Designing an antibody Fv against a DNA ligase D phosphoesterase domain protein

The target is a DNA ligase D 3'-phosphoesterase domain-containing protein from Acidobacteriaceae.

Target sequence: MEAEPRRHVFRERAYAMKKHDATRLHYDLRLEWNGVLLSWALPVGPSCYAGVYREAIEMEDHRLAYLLFEGVHETGPIMRWDCGTWEPHPESDDAAGSLSRGILRFTLRGEKLKGSWTLTRTNARTSTSKPIWMLCKDRDAFAESRPGKCILEEQPNSITKKTMVQIVQAWTSPRDKHERQTKLFDM

Starting Fv, with each chain numbered sequentially: VH: EVQLVESGGGLVQPGGSLRLSCAASGYTFSSQVMHWVRQAPGKGLEWVGMIFVFNGNTRFNPNFKDRFTISADTSKNTAYLQMNSLRAEDTAVYYCATEDTRTFGFDYWGQGTLVTVSS VL: DIQMTQSPSSLSASVGDRVTITCKSSQSLYFSEHSVNFLAWYQQKPGKAPKLLIYWASKLQSGVPSRFSGSGSGTDFTLTISSLQPEDFATYYCQQVLADPLTFGQGTKVEIK

Backbone model:
Amino acid sequence: MEAEPRRHVFRERAYAMKKHDATRLHYDLRLEWNGVLLSWALPVGPSCYAGVYREAIEMEDHRLAYLLFEGVHETGPIMRWDCGTWEPHPESDDAAGSLSRGILRFTLRGEKLKGSWTLTRTNARTSTSKPIWMLCKDRDAFAESRPGKCILEEQPNSITKKTMVQIVQAWTSPRDKHERQTKLFDM
Amino acid sequence: EVQLVESGGGLVQPGGSLRLSCAASGYTFSSQVMHWVRQAPGKGLEWVGMIFVFNGNTRFNPNFKDRFTISADTSKNTAYLQMNSLRAEDTAVYYCATEDTRTFGFDYWGQGTLVTVSS
Amino acid sequence: DIQMTQSPSSLSASVGDRVTITCKSSQSLYFSEHSVNFLAWYQQKPGKAPKLLIYWASKLQSGVPSRFSGSGSGTDFTLTISSLQPEDFATYYCQQVLADPLTFGQGTKVEIK
């Protein structure tokens, strides 16, 4: 069941999509690059239809440890909705340069999201001066073409098969309370 | 229960090499982050680096990047710190620790293993 | 890199005293996406591993006595022990967990008067 990295050279980089039930439900895209997570907030979330553009608000880079976070912050619960690996296309192999140029093309190998995607920066900014990009699914074998399908509704739960309610419940019963944490600290 | 046990410390000559082990139990090793932290005698704590066990990616304090490497063996539930080109200033107790994925606090620590670099 | 500076470097106190330790970061530790400050506090007794006391600047780790509290935001943080007990004589460290490389303060030694 446990899979080890299959390569000596780490060409595969970590990818996560978070679902955050804040004041407004949104999704967060995390792409590992040079030891940080490149990050965008998606107010509506991703679409698997080719040619559909979804807003992606550029956020501060995150520590890699954020890949694993699932729980409750003061702004609301967060789930790990999708995870896997990502790879830039050859023209985007330098992600820092691609971010500067405002276009990043990449492949996702997620549990839910797959295939080729493009992020394109616009000239627009939020009221707090964060750059606004557009996320688009590229046309390939993983693009959805049939009307009425929404992966966000069809597969709403975490990669760990939990609902948002279950994530909140697990937060109020952290593993530390069940594992006699006090005894370990007193050693 | 979560347990971390370091081993492999000892006396080594300057320029030598040493591999430390951190044996982990009581949690799913392959899904977590393992850290190494050191403390020179009478001094404070210094973060050495970390490994994401699930994909093998590492991050280092820049002071150590060229001399130290971190690896893990999921079949043995063990993380390793390989230290090369050791110097007297590397004399320290070396700890392994887990990071709580919810809070980012280092919630479990091993007992530490002493490395002494001396002629 | 984010530098962490603690003060004082040491202090002497009696059982029952209120003790305050400060920690200053070279950059804000406030993370607006989650509305938290990524600062932790640790206690370390001689010959022992550190023990986590406080996370997110102000939240008490499970099993830690309520006489410990943390406060502050941005760059300025405080650990308070409301009534010092004999087992609280130790060295205390702050740590930022906002950005790699992770960094600790230099430590504050709390000694019996």
């Amino acid at each position: 069941m446990e899979a080890e990295p299959r390569r000596h050279v780490f060409r595969e980089r970590a990818y996560a999509m978070k679902k955050h039930d804040a004041t407004r439900l949104h999704y967060d895209l995390r792409l590992e690059w040079n030891g940080v997570l490149l990050s965008w907030a998606l107010p509506v979330g991703p679409s698997c239809y080719a040619g559909v553009y979804r807003e992606a608000i550029e956020m501060e880079d995150h520590r890699l440890a954020y890949l694993l976070f699932e729980g409750v912050h003061e702004t609301g619960p967060i789930m790990r909705w999708d995870c896997g690996t990502w790879e830039p296309h050859p023209e985007s192999d330098d992600a820092a340069g691609s971010l500067s140029r405002g276009i990043l093309r990449f492949t996702l190998r997620g549990e839910k999201l797959k295939g080729s995607w493009t992020l394109t920066r616009t000239n627009a900014r939020t009221s707090t001066s964060k750059p606004i990009w557009m996320l688009c699914k590229d046309r390939d074998a993983f693009a959805e073409s049939r009307p009425g399908k929404c992966i966000l509704e069809e597969q709403p739960n975490s990669i760990t098969k939990k609902t948002m309610v279950q994530i909140v419940q697990a937060w109020t019963s952290p593993r530390d309370k069940h594992e006699r944490q006090t005894k370990l600290f007193d050693m | 229960e979560v347990q971390l046990v370091e081993s492999g410390g000892g006396l080594v000559q300057p320029g030598g090499s040493l591999r430390l082990s951190c044996a982990a139990s009581g949690y799913t090793f392959s899904s977590q982050v393992m850290h190494w932290v050191r403390q020179a005698p009478g001094k404070g704590l210094e973060w050495v680096g970390m490994i994401f066990v699930f994909n093998g990616n590492t991050r280092f304090n820049p002071n150590f990047k060229d001399r130290f490497t971190i690896s893990a063996d999921t079949s043995k539930n063990t993380a390793y710190l390989q230290m090369n080109s050791l110097r007297a200033e590397d004399t320290a107790v070396y700890y392994c620790a887990t990071e709580d994925t919810r809070t980012f606090g280092f919630d479990y620590w091993g007992q530490g293993t002493l490395v002494t670099v001396s002629s | 890199d984010i530098q962490m500076t603690q003060s004082p470097s040491s202090l002497s106190a009696s059982v029952g005293d209120r003790v305050t330790i400060t920690c200053k970061s070279s950059q804000s530790l406030y993370f607006s996406e989650h509305s938290v400050n990524f600062l932790a506090w640790y206690q370390q007794k001689p010959g022992k591993a550190p023990k986590l006391l406080i996370y997110w600047a102000s939240k008490l780790q499970s099993g830690v006595p309520s006489r410990f509290s943390g406060s502050g935001s941005g760059t300025d943080f405080t650990l308070t022990i409301s009534s010092l007990q004999p087992e609280d004589f130790a060295t205390y460290y702050c740590q930022q967990v906002l950005a790699d490389p992770l960094t600790f303060g230099q430590g504050t030694k709390v000694e019996i008067k």

All structures and outcomes here are computed predictions, and none has been tested by experiment.

1. Is heavy F52N with light F38V/L102K a mutant I'd regret ordering? Prediction: Probably; modelled binding gets worse. The substitutions remove aromatic rings from CDR-H2 and CDR-L1 and put a charge in CDR-L3. Neither this mutant nor the starting Fv can be placed reliably on the target, so contacts cannot explain the difference. The starting Fv remains the working design.

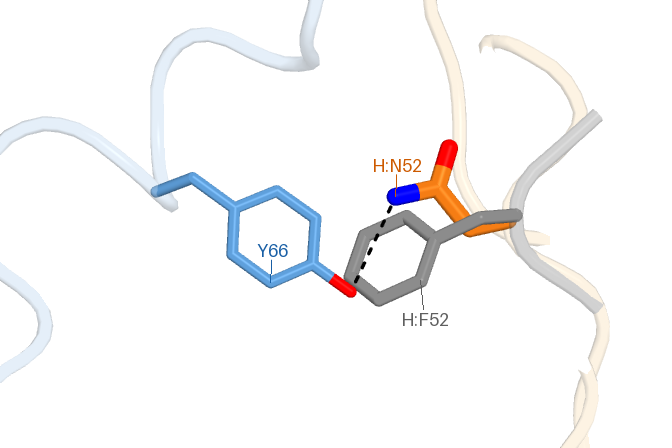
Heavy F52N near target Tyr66, with the old binder laid onto the new pose, the old side chain gray, the new one orange and the target blue. Only one of the repeated predictions is pictured each time, with dashes for its possible hydrogen bonds; some don't hold up in repeat predictions, and the text doesn't count them.

2. Is heavy T101P with light H34G likely to strengthen binding? Prediction: Yes, likely by a large margin. A defined pose emerges. Heavy Pro101 in CDR-H3 rests against target Leu68 and Arg180, while light Gly34 in CDR-L1 forms a backbone-to-backbone hydrogen bond with target Glu74. Proline may stiffen its loop and supply a nonpolar surface, although either substitution could drive the gain. Both enter the working design.

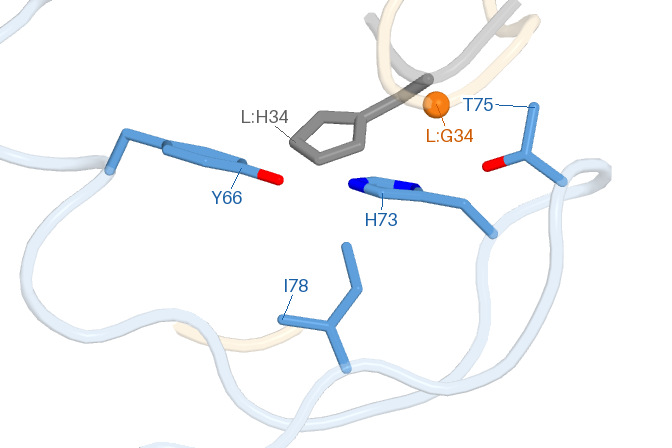
Light H34G with target Tyr66, His73, Thr75 and Ile78.

3. At a best estimate, does heavy N55E/Y108K strengthen, weaken or preserve binding? Prediction: It weakens it greatly, by this estimate. Heavy Asn55 in CDR-H2 hydrogen-bonds to target Glu32, whereas heavy Tyr108 in CDR-H3 has no consistent partner. The mutant has no dependable pose. Repulsion between the new glutamate and target Glu32 is a plausible cause, but the lysine may also contribute. Neither is kept.

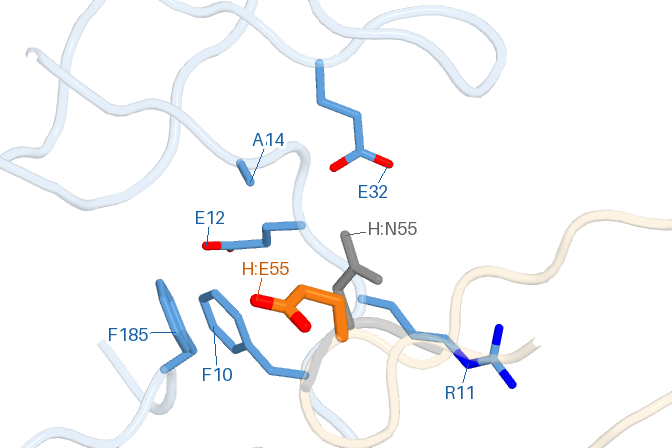
Heavy N55E, laid onto the earlier pose, with target Arg11, Glu12 and Glu32.

4. Would I regret ordering heavy G26M/F104Y? Prediction: Probably; computed binding gets much worse. Heavy Phe104 in CDR-H3 nestles against target Ala65, Tyr66 and Phe69, a patch that may not accommodate an added hydroxyl. Heavy Gly26 in CDR-H1 makes no lasting contact, though replacing glycine can reshape a loop. The mutant cannot be placed with confidence, and the working design stands.

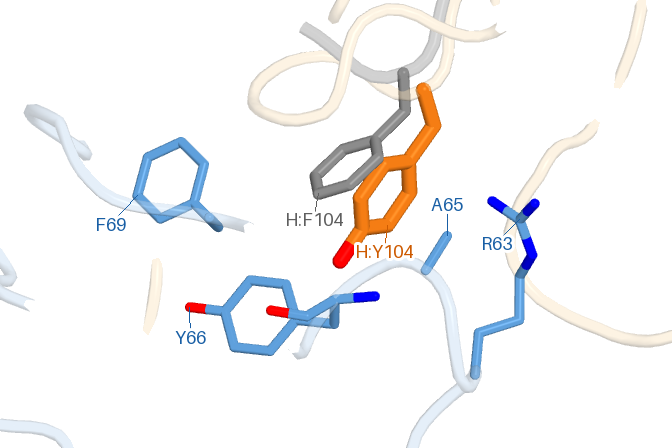
Heavy F104Y, laid onto the earlier pose, with target Ala65, Tyr66 and Phe69.

5. Is heavy F52R/N55S/R102Y likely to strengthen binding? Prediction: No, it probably weakens it sharply. In the working design, heavy Phe52 lies against target Leu67 and Leu68, and heavy Asn55 bonds to target Glu32. Heavy Arg102 in CDR-H3 leans on target Trp171 and hydrogen-bonds to the target backbone at Trp171 and Pro174. The mutant has no clear pose. A charge beside two leucines seems unfavorable, but three contacting residues change at once. All three substitutions are dropped.

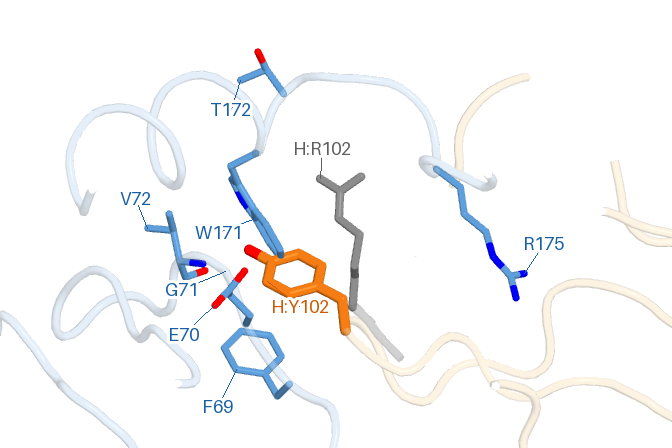
Heavy R102Y, laid onto the earlier pose, with target Phe69, Trp171 and Arg175.

6. What is the best estimate for heavy F54I/D100Q: stronger, weaker or unchanged binding? Prediction: Much weaker, by this estimate. Heavy Phe54 in CDR-H2 meets target Phe185, and heavy Asp100 in CDR-H3 only grazes target Arg175. No reliable pose survives the substitutions. Branched isoleucine may be a poor stand-in for a flat ring, or the aspartate may help shape its loop. The working design is unchanged.

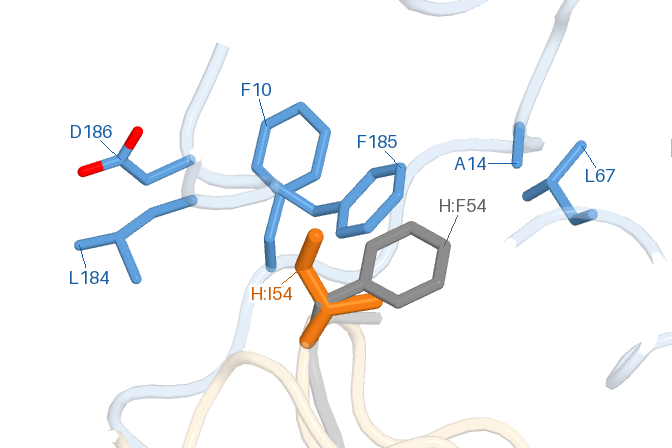
Heavy F54I, laid onto the earlier pose, with target Ala14, Leu67 and Phe185.

7. Is heavy R59K with light V97F an order I'd regret? Prediction: Probably; expected binding falls steeply. Heavy Arg59 in CDR-H2 hydrogen-bonds to the backbone of target Asn34 and Gly35, and the backbone of light Val97 in CDR-L3 bonds to target Arg63. The mutant's placement is uncertain. Lysine keeps the charge but lacks arginine's broad array of hydrogen-bond donors, and phenylalanine may crowd the light loop. Neither is carried forward.

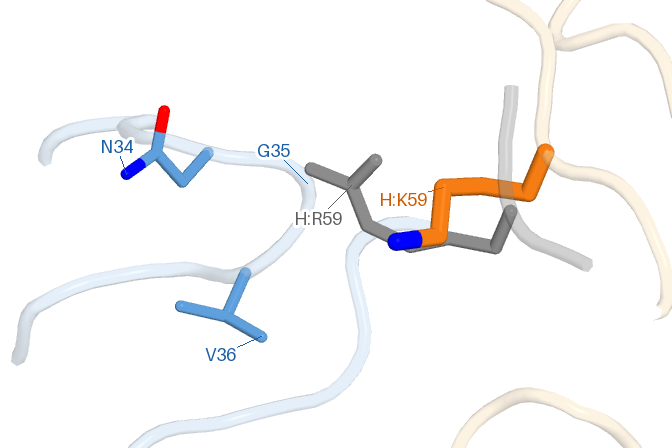
Heavy R59K with target Asn34, Gly35 and Val36.

8. Is heavy Y108L with light F31L/L98A likely to strengthen binding? Prediction: No, it probably weakens it greatly. Light Phe31 in CDR-L1 sits against target His62 and Tyr66, light Leu98 in CDR-L3 just brushes target Arg63, and heavy Tyr108 has no regular contact. The mutant lacks a trustworthy pose. Lost aromatic packing at light 31 is one possible reason, though it is not tested alone. The working design stays.

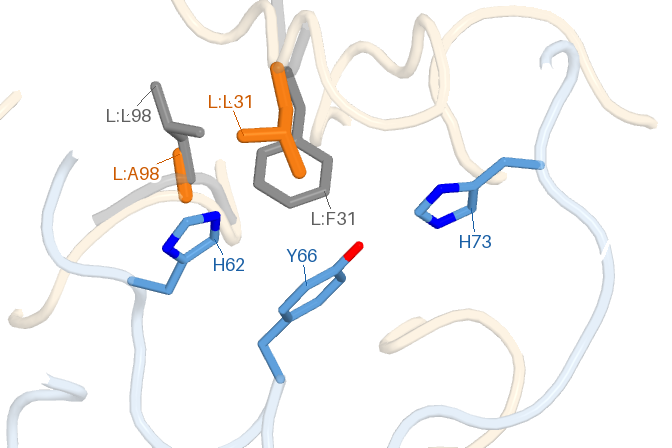
Light F31L/L98A with target His62, Tyr66 and His73.

9. At a best estimate, does heavy N57S with light G34F strengthen, weaken or preserve binding? Prediction: It strengthens it greatly, by this estimate. Heavy Ser57 in CDR-H2 keeps asparagine's hydrogen bond to target Glu32. Light Phe34 retains the backbone bond to target Glu74 and adds packing against target Phe69, His73 and Ile78, suggesting that its ring fills space glycine leaves empty. Elsewhere, heavy Thr28, Val33 and Asn55 gain contacts with target Thr182, Ala65 and Glu12, respectively, while heavy Arg59 loses its bond to target Asn34. The two substitutions' contributions cannot be separated, and both join the working design.

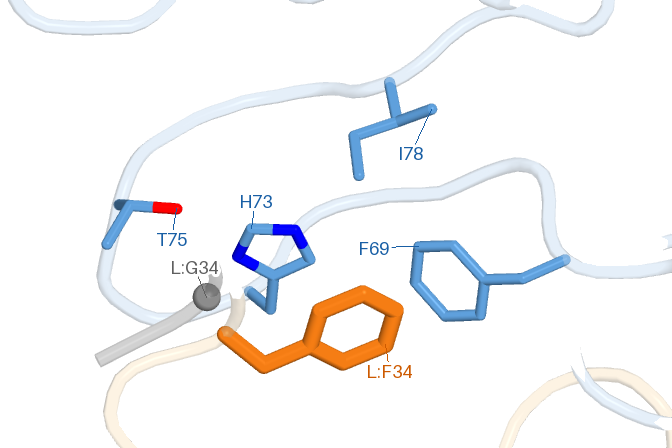
Light G34F with target Phe69, His73, Thr75 and Ile78.

10. Would I regret ordering heavy D100N/R102P with light D100T? Prediction: Probably; modelled binding gets far worse. Light Asp100 in CDR-L3 forms a salt bridge with target Arg63, which threonine cannot reproduce. Heavy Arg102 now lies against target Trp171 and Glu179, and heavy Asp100 skims target Arg180. The mutant has no settled pose, perhaps because the charge pair is gone or because proline distorts CDR-H3. It is set aside.

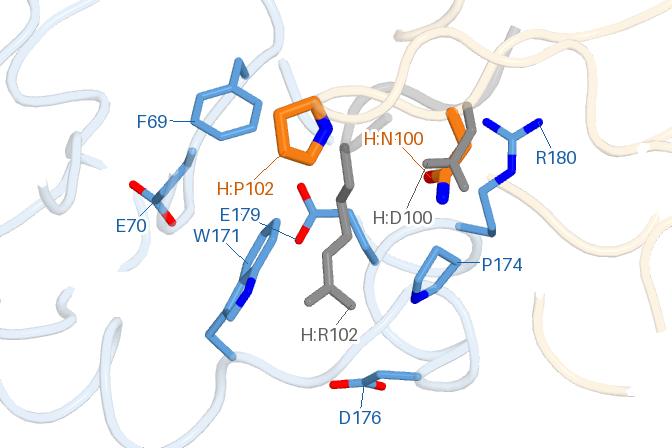
Heavy D100N/R102P, laid onto the earlier pose, with target Trp171, Glu179 and Arg180.

11. Is heavy F54E/N55G with light F31M likely to strengthen binding? Prediction: No, it probably weakens it severely. Heavy Phe54 contacts target Ala14, Phe185 and Met187, a nonpolar patch presumably ill suited to glutamate, and heavy Asn55 bonds to target Glu12 and Glu32. Neither replacement holds a contact. Light Met31 keeps target Tyr66 but loses target His62. The pose shifts, and CDR-H1 loses contacts with target Arg180 and Thr182. Nothing is kept.

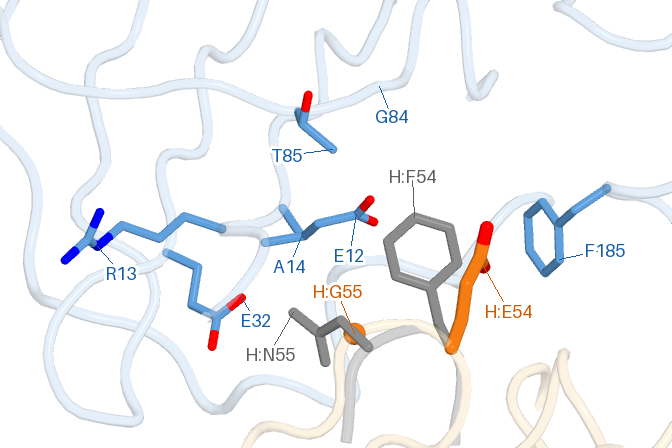
Heavy F54E/N55G with target Glu12, Ala14, Glu32 and Phe185.

12. What is the best estimate for heavy S31D/Y108H with light L98S: stronger, weaker or unchanged binding? Prediction: Far weaker, by this estimate. Heavy Ser31 in CDR-H1 hydrogen-bonds to the backbone of target Leu184, whereas aspartate merely brushes target Leu68. Light 98 trades a backbone bond to target Tyr66 for a glancing contact with target Arg63. Heavy 108 goes from grazing target Arg180 to resting on target Arg175. The pose moves, and new CDR-L1 contacts with target Met59 and Glu60 apparently do not offset the lost hydrogen bonds. The working design stands.

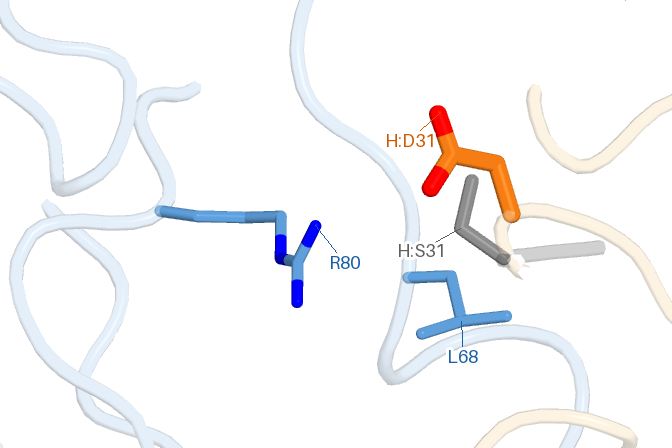
Heavy S31D with target Leu68 and Arg80, the old binder laid onto the new pose.

13. Is heavy F52L/F54Y with light F38Y a mutant I'd regret ordering? Prediction: No, it improves computed binding. In a shifted pose, heavy Tyr54 leaves target Ala14, Phe185 and Met187 for target Leu67 and Leu68, previously covered by heavy Phe52. Heavy Leu52 only skims target Leu64 and Leu67, and light 38 loses its packing against target Tyr66. CDR-H1 gives up contacts with target Arg180 and Gln181, but heavy Glu99 gains target Ala65, and heavy Pro101 and Arg102 gain target Phe69. Better packing along this nonpolar stretch may explain the gain, with no single substitution isolated. All three enter the working design.

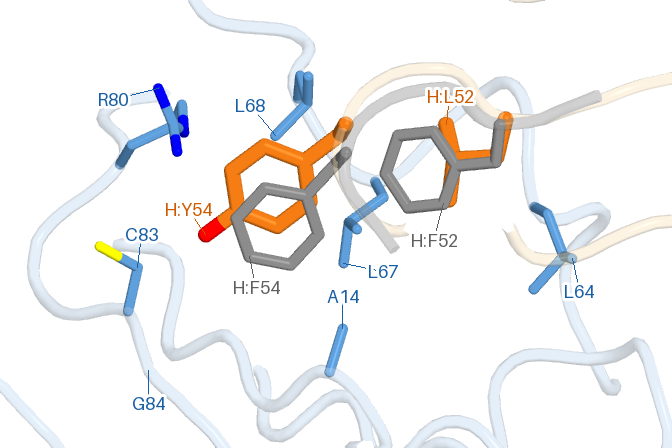
Heavy F52L/F54Y with target Leu64, Leu67 and Leu68.

14. Is heavy L52E/R102W likely to strengthen binding? Prediction: No, it probably weakens it greatly. Heavy Leu52 lies near target Leu64 and Leu67, where a charge is probably unwelcome. Heavy Arg102 fits against target Phe69, His73 and Trp171, and its backbone bonds to that histidine; rigid tryptophan may not fit the same space. The mutant yields no reliable pose and is dropped.

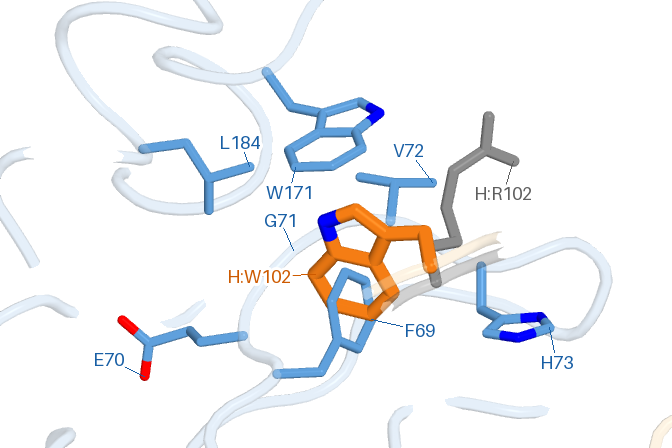
Heavy R102W, laid onto the earlier pose, with target Phe69, His73 and Trp171.

The best design overall is mutant 13, which carries heavy F52L/F54Y/N57S/T101P and light H34F/F38Y relative to the start. Its interface is modelled with confidence, and its predicted binding is far better than that of the starting Fv.

Final sequence: VH: EVQLVESGGGLVQPGGSLRLSCAASGYTFSSQVMHWVRQAPGKGLEWVGMILVYNGSTRFNPNFKDRFTISADTSKNTAYLQMNSLRAEDTAVYYCATEDPRTFGFDYWGQGTLVTVSS VL: DIQMTQSPSSLSASVGDRVTITCKSSQSLYFSEFSVNYLAWYQQKPGKAPKLLIYWASKLQSGVPSRFSGSGSGTDFTLTISSLQPEDFATYYCQQVLADPLTFGQGTKVEIK

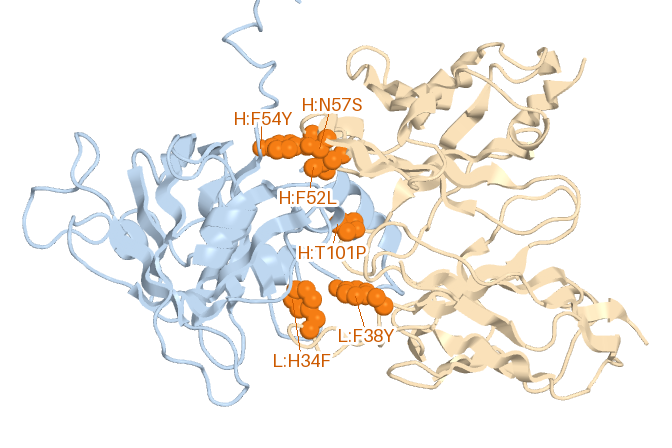
The final complex, with the target pale blue, the binder pale orange and side chains that differ from the start as orange spheres.

The predictions favor a binder that covers target Ala65 through Phe69, together with His73, mainly with nonpolar surface. That means aromatic rings at heavy 54, heavy 104 and light 34, proline at heavy 101, and arginine at heavy 102 reaching to target Trp171. Nearby, they favor leucine or phenylalanine at heavy 52 and phenylalanine at light 31, against target His62. Polar contacts surround this core: heavy Asn55 and Ser57 bond to target Glu32, heavy Glu99 and light Asp100 pair with target Arg63, and light Glu33 pairs with target Arg30. Heavy Arg59 rests on target Gly35.

The predictions disfavor mutants with polar or charged residues at heavy 52, no ring at heavy 54 or light 31, or replacements for heavy Asn55, Arg59, Arg102, Phe104 or light Asp100. Because every mutant combines substitutions, each of these single-position preferences is an inference.